# Side-chain changes in a nanobody against a streptococcal YhcH/YjgK/YiaL protein

The target was a YhcH/YjgK/YiaL family protein from Streptococcus.

Target sequence: KQFILFLINQVENNQFEHHKNYADLHLLIEGHEYSSYGSRIKDEAVAFDEATDIGFVHCHEHYPLLLGYHNFAIFFPGEPHQPNGYASMEEKVRKYLFKILID

Starting nanobody, numbered sequentially along the chain: QVQLVESGGGLVQAGGSLRLSCAASGFTSDRLTVHWYRQAPGKEREWVAAIRTDDGSTHYADSVKGRFTISRDNAKNTVYLQMNSLKPEDTAVYYCNVIEDPSDYEQESYWGQGTQVTVSS

A model of the two together, with the target as the first chain:
Amino acid sequence: KQFILFLINQVENNQFEHHKNYADLHLLIEGHEYSSYGSRIKDEAVAFDEATDIGFVHCHEHYPLLLGYHNFAIFFPGEPHQPNGYASMEEKVRKYLFKILID
Amino acid sequence: QVQLVESGGGLVQAGGSLRLSCAASGFTSDRLTVHWYRQAPGKEREWVAAIRTDDGSTHYADSVKGRFTISRDNAKNTVYLQMNSLKPEDTAVYYCNVIEDPSDYEQESYWGQGTQVTVSS
């Protein structure tokens, strides 16, 4: 399933995506990427879109994770996250993204 | 093989306009998300704008909203950044970043070489 992807500078935009129905699993195969976990939702930044299962919120706290070779992160429904953080302009990044339906 | 070519940078007076281009080739999918980033000397790279090619949705950083417009020409496989009301603070090297989904569960990210924009006062 196609997903909506934005590379957002954590410091300047402070917007975290979240889902209601699917967990995201991000598995890095090549290159490096920052993926930040957000906590304590402050307010809604972009209204939730049911068709794409995505909305954006501001968070009071975040935890940047540097993902690399064969590392992964899972973000469950309701967990704000900001993936695709730039780590290096000189490297190709390849990753698997799995959408996992949570009942 | 994937190729990204940025162009359109240059020197312009404050208040002026430039249009940057990111020409993309070698991709296996038409599901692309294209970002523009910029980096001024001695500063961290900052995100500027994004467009998704499948639905045309656009997003902008607050610092450029209302002045910059990102758009796409499907026939040329090219994404543009129209920059109006330029300020000296917009001086930076501008980079095109393309994210492609070769399959439903794979994602790849590529960077261009950058194009210089200089806004004189």
């Amino acid at each position: 399933k196609q997903f909506i992807l934005f590379l957002i500078n954590q410091v300047e935009n402070n917007q975290f995506e979240h889902h209601k129905n699917y967990a995201d699993l991000h598995l890095l195969i090549e290159g490096h990427e920052y993926s930040s976990y957000g906590s304590r939702i402050k307010d809604e930044a972009v209204a939730f879109d049911e068709a794409t299962d995505i909305g954006f919120v501001h968070c009071h706290e975040h935890y940047p994770l540097l993902l690399g070779y064969h590392n992964f992160a899972i973000f469950f429904p309701g967990e704000p996250h900001q993936p695709n953080g730039y780590a290096s302009m000189e490297e190709k990044v390849r990753k698997y993204l799995f959408k996992i339906l949570i009942d | 093989q994937v190729q990204l070519v940025e162009s359109g940078g240059g020197l312009v007076q404050a208040g002026g306009s430039l249009r940057l281009s990111c020409a993309a080739s070698g991709f296996t999918s038409d599901r692309l998300t294209v970002h523009w980033y910029r980096q001024a000397p001695g500063k961290e790279r900052e995100w500027v704008a994004a467009i998704r090619t499948d639905d045309g949705s656009t997003h902008y950083a607050d610092s450029v909203k209302g002045r910059f417009t990102i758009s796409r020409d499907n026939a040329k496989n090219t994404v543009y950044l129209q920059m109006n009301s330029l300020k000296p603070e917009d001086t930076a090297v501008y980079y095109c970043n393309v994210i492609e989904d070769p399959s439903d569960y794979e994602q790849e990210s590529y960077w261009g070489q950058g194009t210089q924009v200089t806004v004189s006062s």

Nothing here was measured: every structure and every effect on binding is a prediction.

## 1. I99V

Computed binding went up with I99V, which became the baseline. This CDR3 residue exchanged contact with target Leu5 for Leu7, and the binder repositioned, bringing its Trp47 against target Val11 and Glu12 and its His59 against target Ile8. Valine, one carbon smaller, may have let the binder settle better along this largely hydrophobic helix.

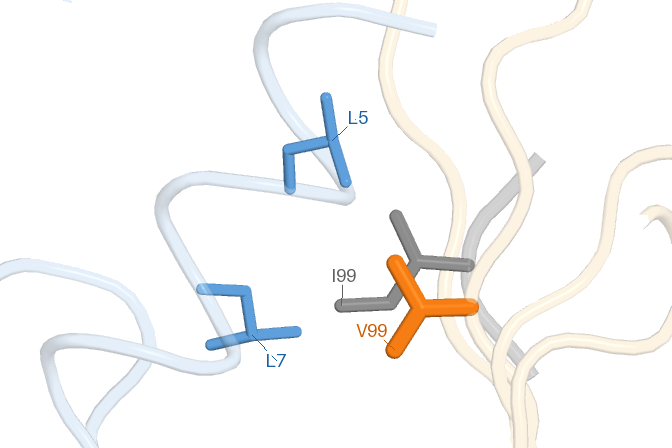
I99V beside target Leu5 and Leu7, with the old side chain gray, the new one orange and target residues blue. Here and below, any dashes link polar atoms that lie close in one sampled model; the text counts only contacts that most of the models share.

## 2. E108I

E108I raised predicted affinity and was carried forward. The CDR3 glutamate had formed salt bridges with target Lys92 and Arg94; isoleucine simply lay against both, plausibly using their aliphatic stems and suiting the extended backbone.

In the framework, Tyr37 reached target Tyr86, while Arg45 hydrogen-bonded to the Tyr86 backbone and touched target Met89. Hydrogen bonds from binder His59 to target Glu12 and between the backbones of binder Trp111 and target Glu91 were lost.

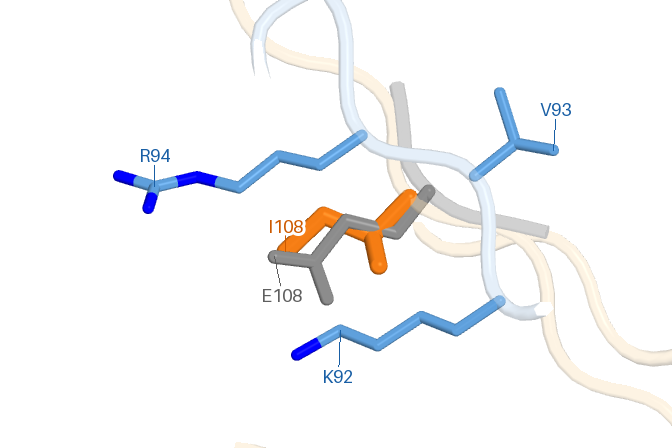
E108I with target Lys92, Val93 and Arg94.

## 3. R52N+E106D+Y110D

This step was predicted to be strongly deleterious and was discarded. No reliable complex emerged, so the new contacts were unknown. In the baseline, Arg52 had grazed target Leu5, Glu106 had formed a salt bridge with target Arg94 and touched Tyr96, and Tyr110 had rested on target Lys92. Shortening Glu106 or removing the Tyr110 ring could have been costly, but neither change was tested alone.

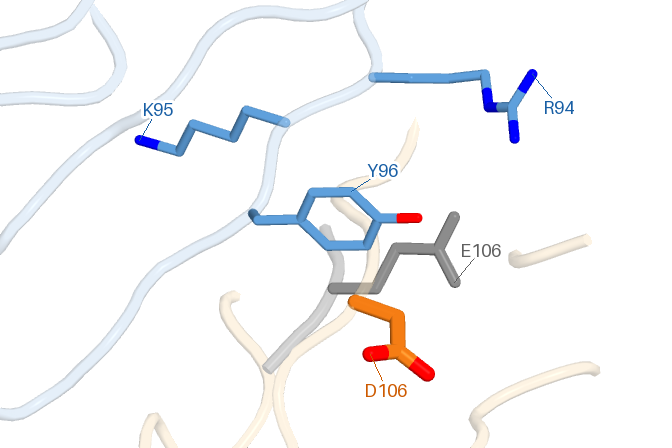
E106D with target Arg94, Lys95 and Tyr96.

## 4. Q107W

Predicted affinity was lower with Q107W, so glutamine stayed. Tryptophan preserved the backbone hydrogen bond and packing with target Lys95 and added contact with target Phe3. The contacts did not explain the decline, although a rigid indole may have been awkward between the target's helix and strand.

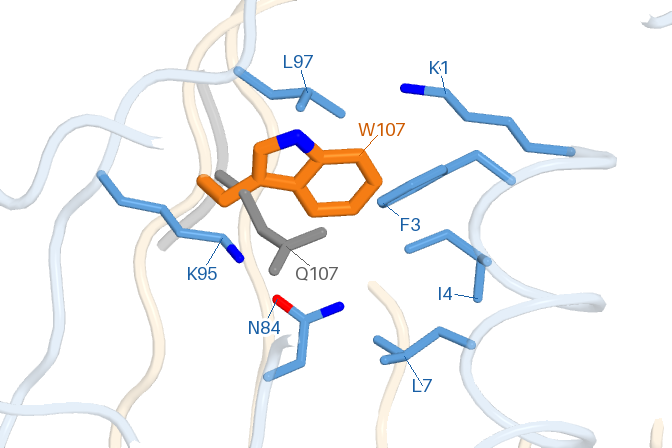
Q107W among target Phe3, Asn84, Lys95 and Leu97.

## 5. R52W+E106V+Q107M

Computed binding fell sharply with these changes, and the baseline stood. The binder could not be placed reliably. Valine could not reproduce the Glu106 salt bridge to target Arg94, methionine removed the amide beside target Lys95, and tryptophan added bulk where Arg52 had brushed target Leu5. As in step 3, Glu106 was a suspect, but the effects were inseparable.

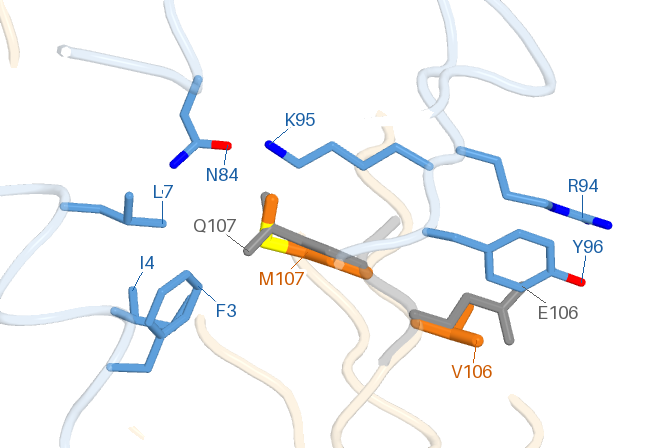
Q107M and E106V near target Phe3, Arg94, Lys95 and Tyr96.

## 6. D104Q+Y105W+Q107Y

This CDR3 combination was predicted to be deleterious and was set aside. Residue 104 exchanged a marginal contact with target Leu97 for one with Lys1. Trp105 kept the backbone bond to target Leu97 and contact with Phe98 but lost Tyr96. Tyr107 retained its backbone bond to target Lys95, while its packing moved to Phe3 and Leu97. No single change could be blamed.

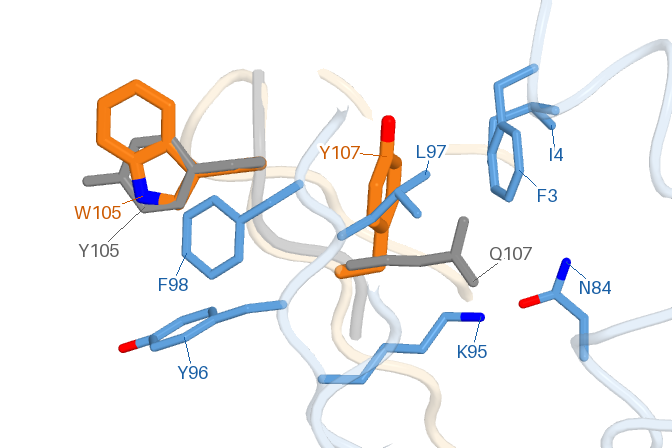
Q107Y and Y105W near target Phe3, Lys95, Tyr96, Leu97 and Phe98.

## 7. Y105T

With Y105T, computed binding went down, and tyrosine was retained. Threonine still bonded to the backbone of target Leu97 and touched Phe98, but no longer reached Tyr96. The missing aromatic contact may have contributed, as may threonine's branched shape.

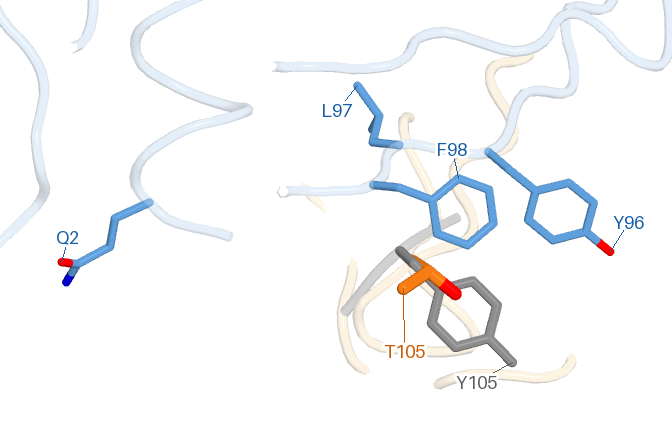
Y105T beside target Tyr96, Leu97 and Phe98.

## 8. D104G

D104G lowered predicted affinity and was not kept. Aspartate had only skimmed target Leu97, and glycine made no persistent contact. So small a difference suggested another cause, perhaps the lost negative charge or greater flexibility in CDR3.

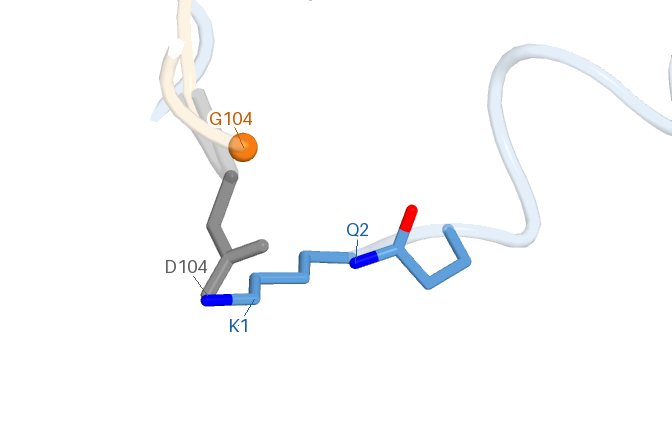
D104G near target Lys1 and Gln2.

## 9. R52D

R52D was predicted to be neutral, leaving the baseline in place. This CDR2 residue traded a glancing contact with target Leu5 for contact with Lys1. That the charge could be reversed suggested that the arginine contributed little.

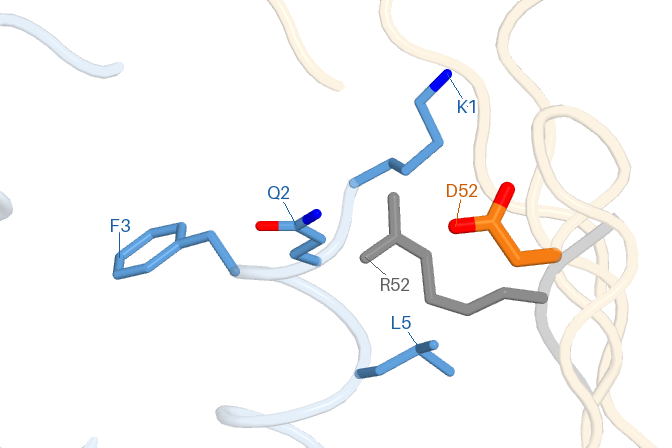
R52D with target Lys1, Gln2, Phe3 and Leu5.

## 10. T53V

Computed binding was essentially unchanged by T53V, which was not adopted. Neither side chain engaged the target consistently, so replacing a hydroxyl with a methyl probably mattered little. Elsewhere, binder Gln39 gained contact with target Met89, without evident benefit.

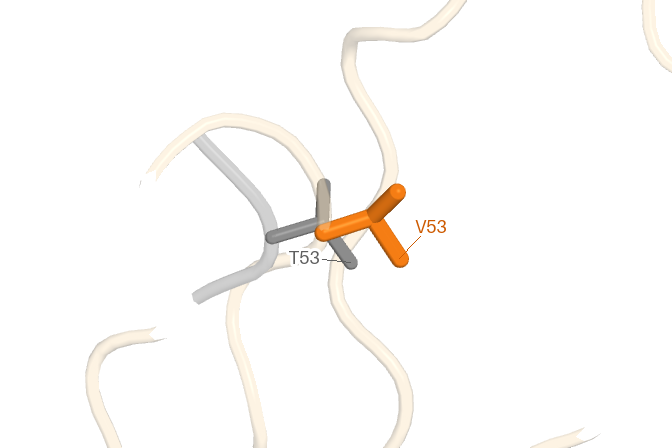
T53V, with no target residue close enough to be drawn.

## 11. D104H

Predicted affinity was much lower with D104H, and aspartate remained. Histidine lost the faint contact with target Leu97 and formed no lasting replacement. The contacts could not account for so large an effect, but, as with glycine, a carboxylate had been removed.

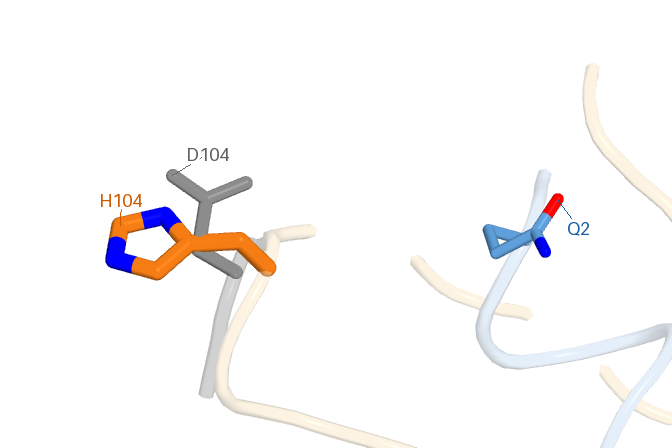
D104H near target Gln2.

## 12. R52G

R52G left predicted affinity about level and was not carried forward. Glycine gave up the arginine's slight contact with target Leu5 and found no other partner. Together with step 9, this implied that the arginine side chain was dispensable.

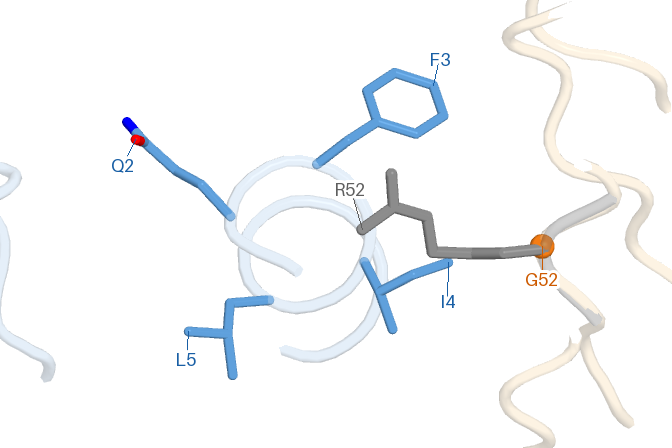
R52G near target Gln2, Phe3, Ile4 and Leu5.

## 13. R31S+V99I+I108E

Computed binding went down steeply, and this set was dropped. It reversed steps 1 and 2 while shortening Arg31 in CDR1. Residues 31 and 99 lost their light contacts with target Ile4 and Leu7, respectively, although binder Thr33 reached target Ile8.

Glu108 regained a salt bridge to target Arg94, but the framework lost the Tyr37 contact and Arg45 hydrogen bond with target Tyr86, and Trp111 left target Glu90. The decline agreed with the earlier steps without isolating R31S.

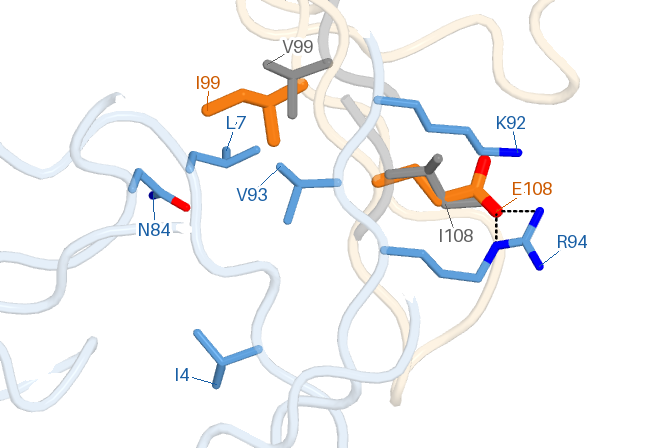
I108E and V99I with target Ile4, Leu7, Lys92 and Arg94.

## 14. H35M+A50F+I108E

These changes were predicted to be highly deleterious, so the baseline was retained. The binder shifted: residue 35 in CDR1 moved from target Ile8 to Leu7, and Phe50 in CDR2 met Ile8, where alanine had made no regular contact. Glu108 again paired with target Arg94.

The framework contacts gained in step 2 disappeared, and the backbone bond from binder Trp111 to target Glu91 returned. Either the glutamate or the bulk against the helix could have been responsible.

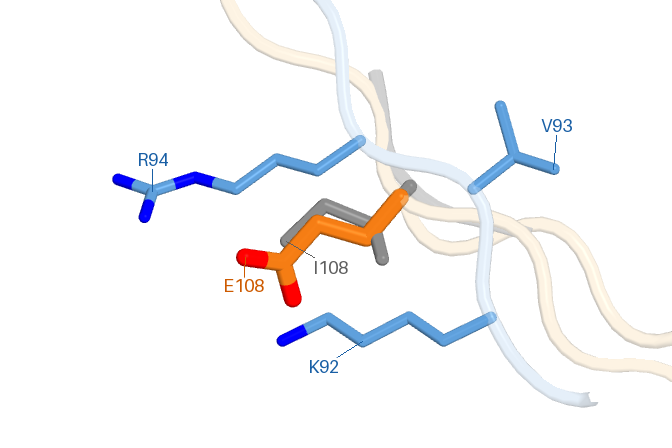
I108E beside target Lys92, Val93 and Arg94.

## 15. D104E

D104E had no appreciable effect on computed binding, and the baseline kept aspartate. Glutamate, like glycine and histidine, lacked a stable target contact, yet it alone was tolerated. Negative charge therefore seemed to matter here, possibly through longer-range attraction to the target's nearby amino terminus.

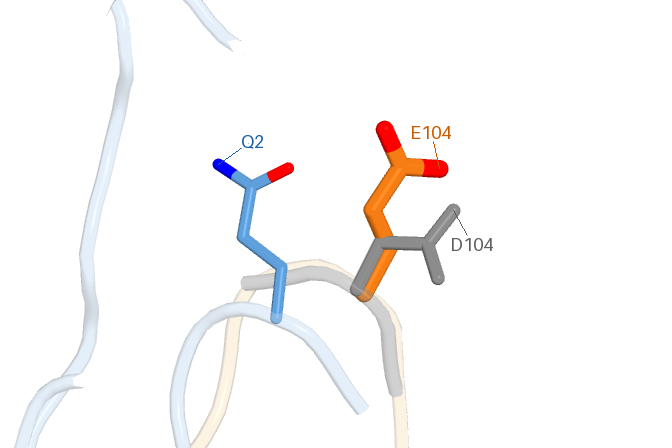
D104E near target Gln2.

## 16. A50Q

A50Q reduced predicted affinity greatly and was discarded. Glutamine only brushed target Leu7, but the binder moved, losing the step 2 framework contacts with target Tyr86 and Met89 and regaining the backbone bond to target Glu91. The resemblance to step 14 suggested that larger side chains at position 50 fitted poorly against the helix.

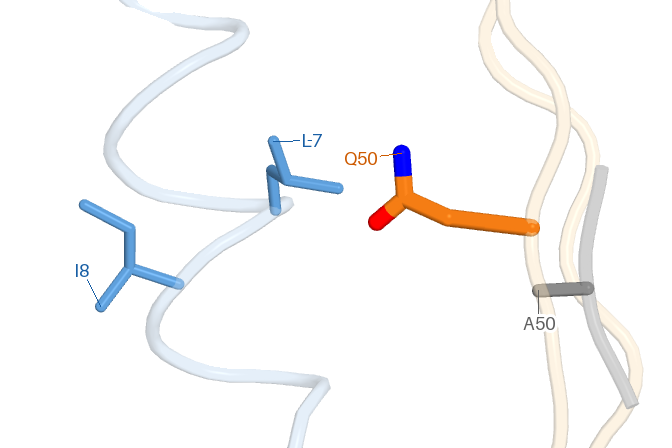
A50Q facing target Leu7 and Ile8.

## 17. I108D

On its own, I108D was predicted to be severely deleterious, and isoleucine stayed. Aspartate touched target Lys92 and Arg94 and formed a salt bridge with the latter. Binder Arg52 reached target Ile8, Glu106 hydrogen-bonded to target Tyr96, and the Trp111 bond to target Glu91 returned.

However, the step 2 framework contacts vanished again. Every acidic variant at position 108 lacked the Tyr37 contact and Arg45 hydrogen bond with target Tyr86, suggesting that the salt bridge came at the expense of a better overall fit.

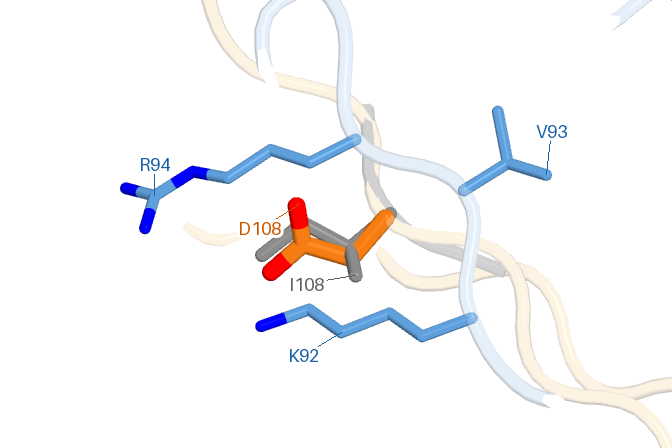
I108D with target Lys92, Val93 and Arg94.

## 18. R52D+D101L+Y105S

Predicted affinity was higher with this combination, which became the baseline. Asp52 hydrogen-bonded to the backbone of target Lys1. Leu101 lightly touched target Phe3, whereas aspartate had lain against Ile4. Ser105 kept the backbone bond to target Leu97 and contact with Phe98, but lost Tyr96. Binder His35, Gln39 and Ala50 gained contacts with target Phe3, Met89 and Ile4, respectively.

R52D alone had been neutral and Y105T deleterious, so a nonpolar residue 101 beside the hydrophobic helix was a plausible contributor, though never isolated. Losing the Tyr96 contact was evidently compatible with a predicted gain.

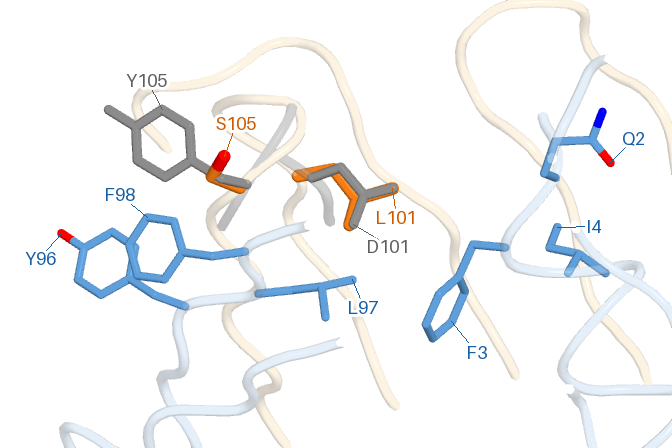
Y105S and D101L near target Phe3, Ile4, Tyr96, Leu97 and Phe98.

## What the predictions favored

The best design, from step 18, carried R52D+I99V+D101L+Y105S+E108I. Its interface was confidently modelled, and its predicted affinity was far higher than at the start.

Final sequence: QVQLVESGGGLVQAGGSLRLSCAASGFTSDRLTVHWYRQAPGKEREWVAAIDTDDGSTHYADSVKGRFTISRDNAKNTVYLQMNSLKPEDTAVYYCNVVELPSDSEQISYWGQGTQVTVSS

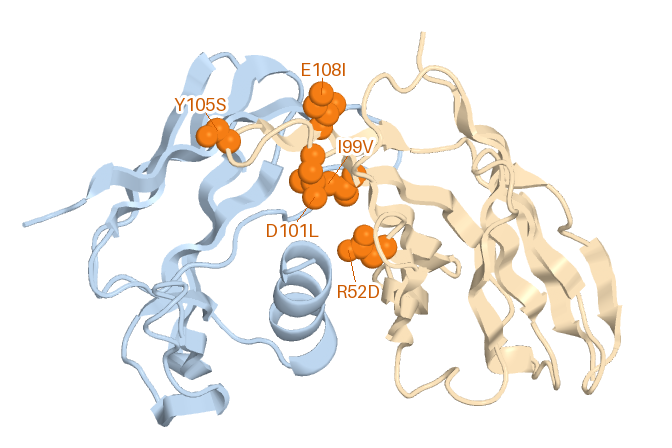
The final complex, with the target pale blue, the binder pale orange and side chains differing from the start as orange spheres.

The predictions favored a CDR3 paired with the target's strand, through backbone bonds from binder residues 105, 107 and 109 to target Leu97, Lys95 and Val93. Position 108 did best with hydrophobic isoleucine, despite its basic neighbours on the target. Gln107, which finally also hydrogen-bonded to target Asn84, was preferred to tryptophan. Glu106 against target Arg94 and Tyr110 against target Lys92 appeared worth keeping, although they were changed only in combinations. Position 104 favored an acid, while serine at 105 was supported only alongside Asp52 and Leu101.

Against the target's helix, the models favored compact nonpolar residues: Val99 at target Phe3 and Ala50 at target Ile4, with binder Trp47 and His59 covering more of that surface. Binder framework residues Tyr37, Gln39, Arg45, Tyr95 and Trp111 held the target loop around Tyr86 and Met89. Positions 52 and 53 tolerated the single changes tried.

The predictions argued against acids at 108, loss of the acid at 104, enlargement of Ala50, bulky aromatics at 107, and changes that gained a local contact while loosening the framework's hold on target Tyr86.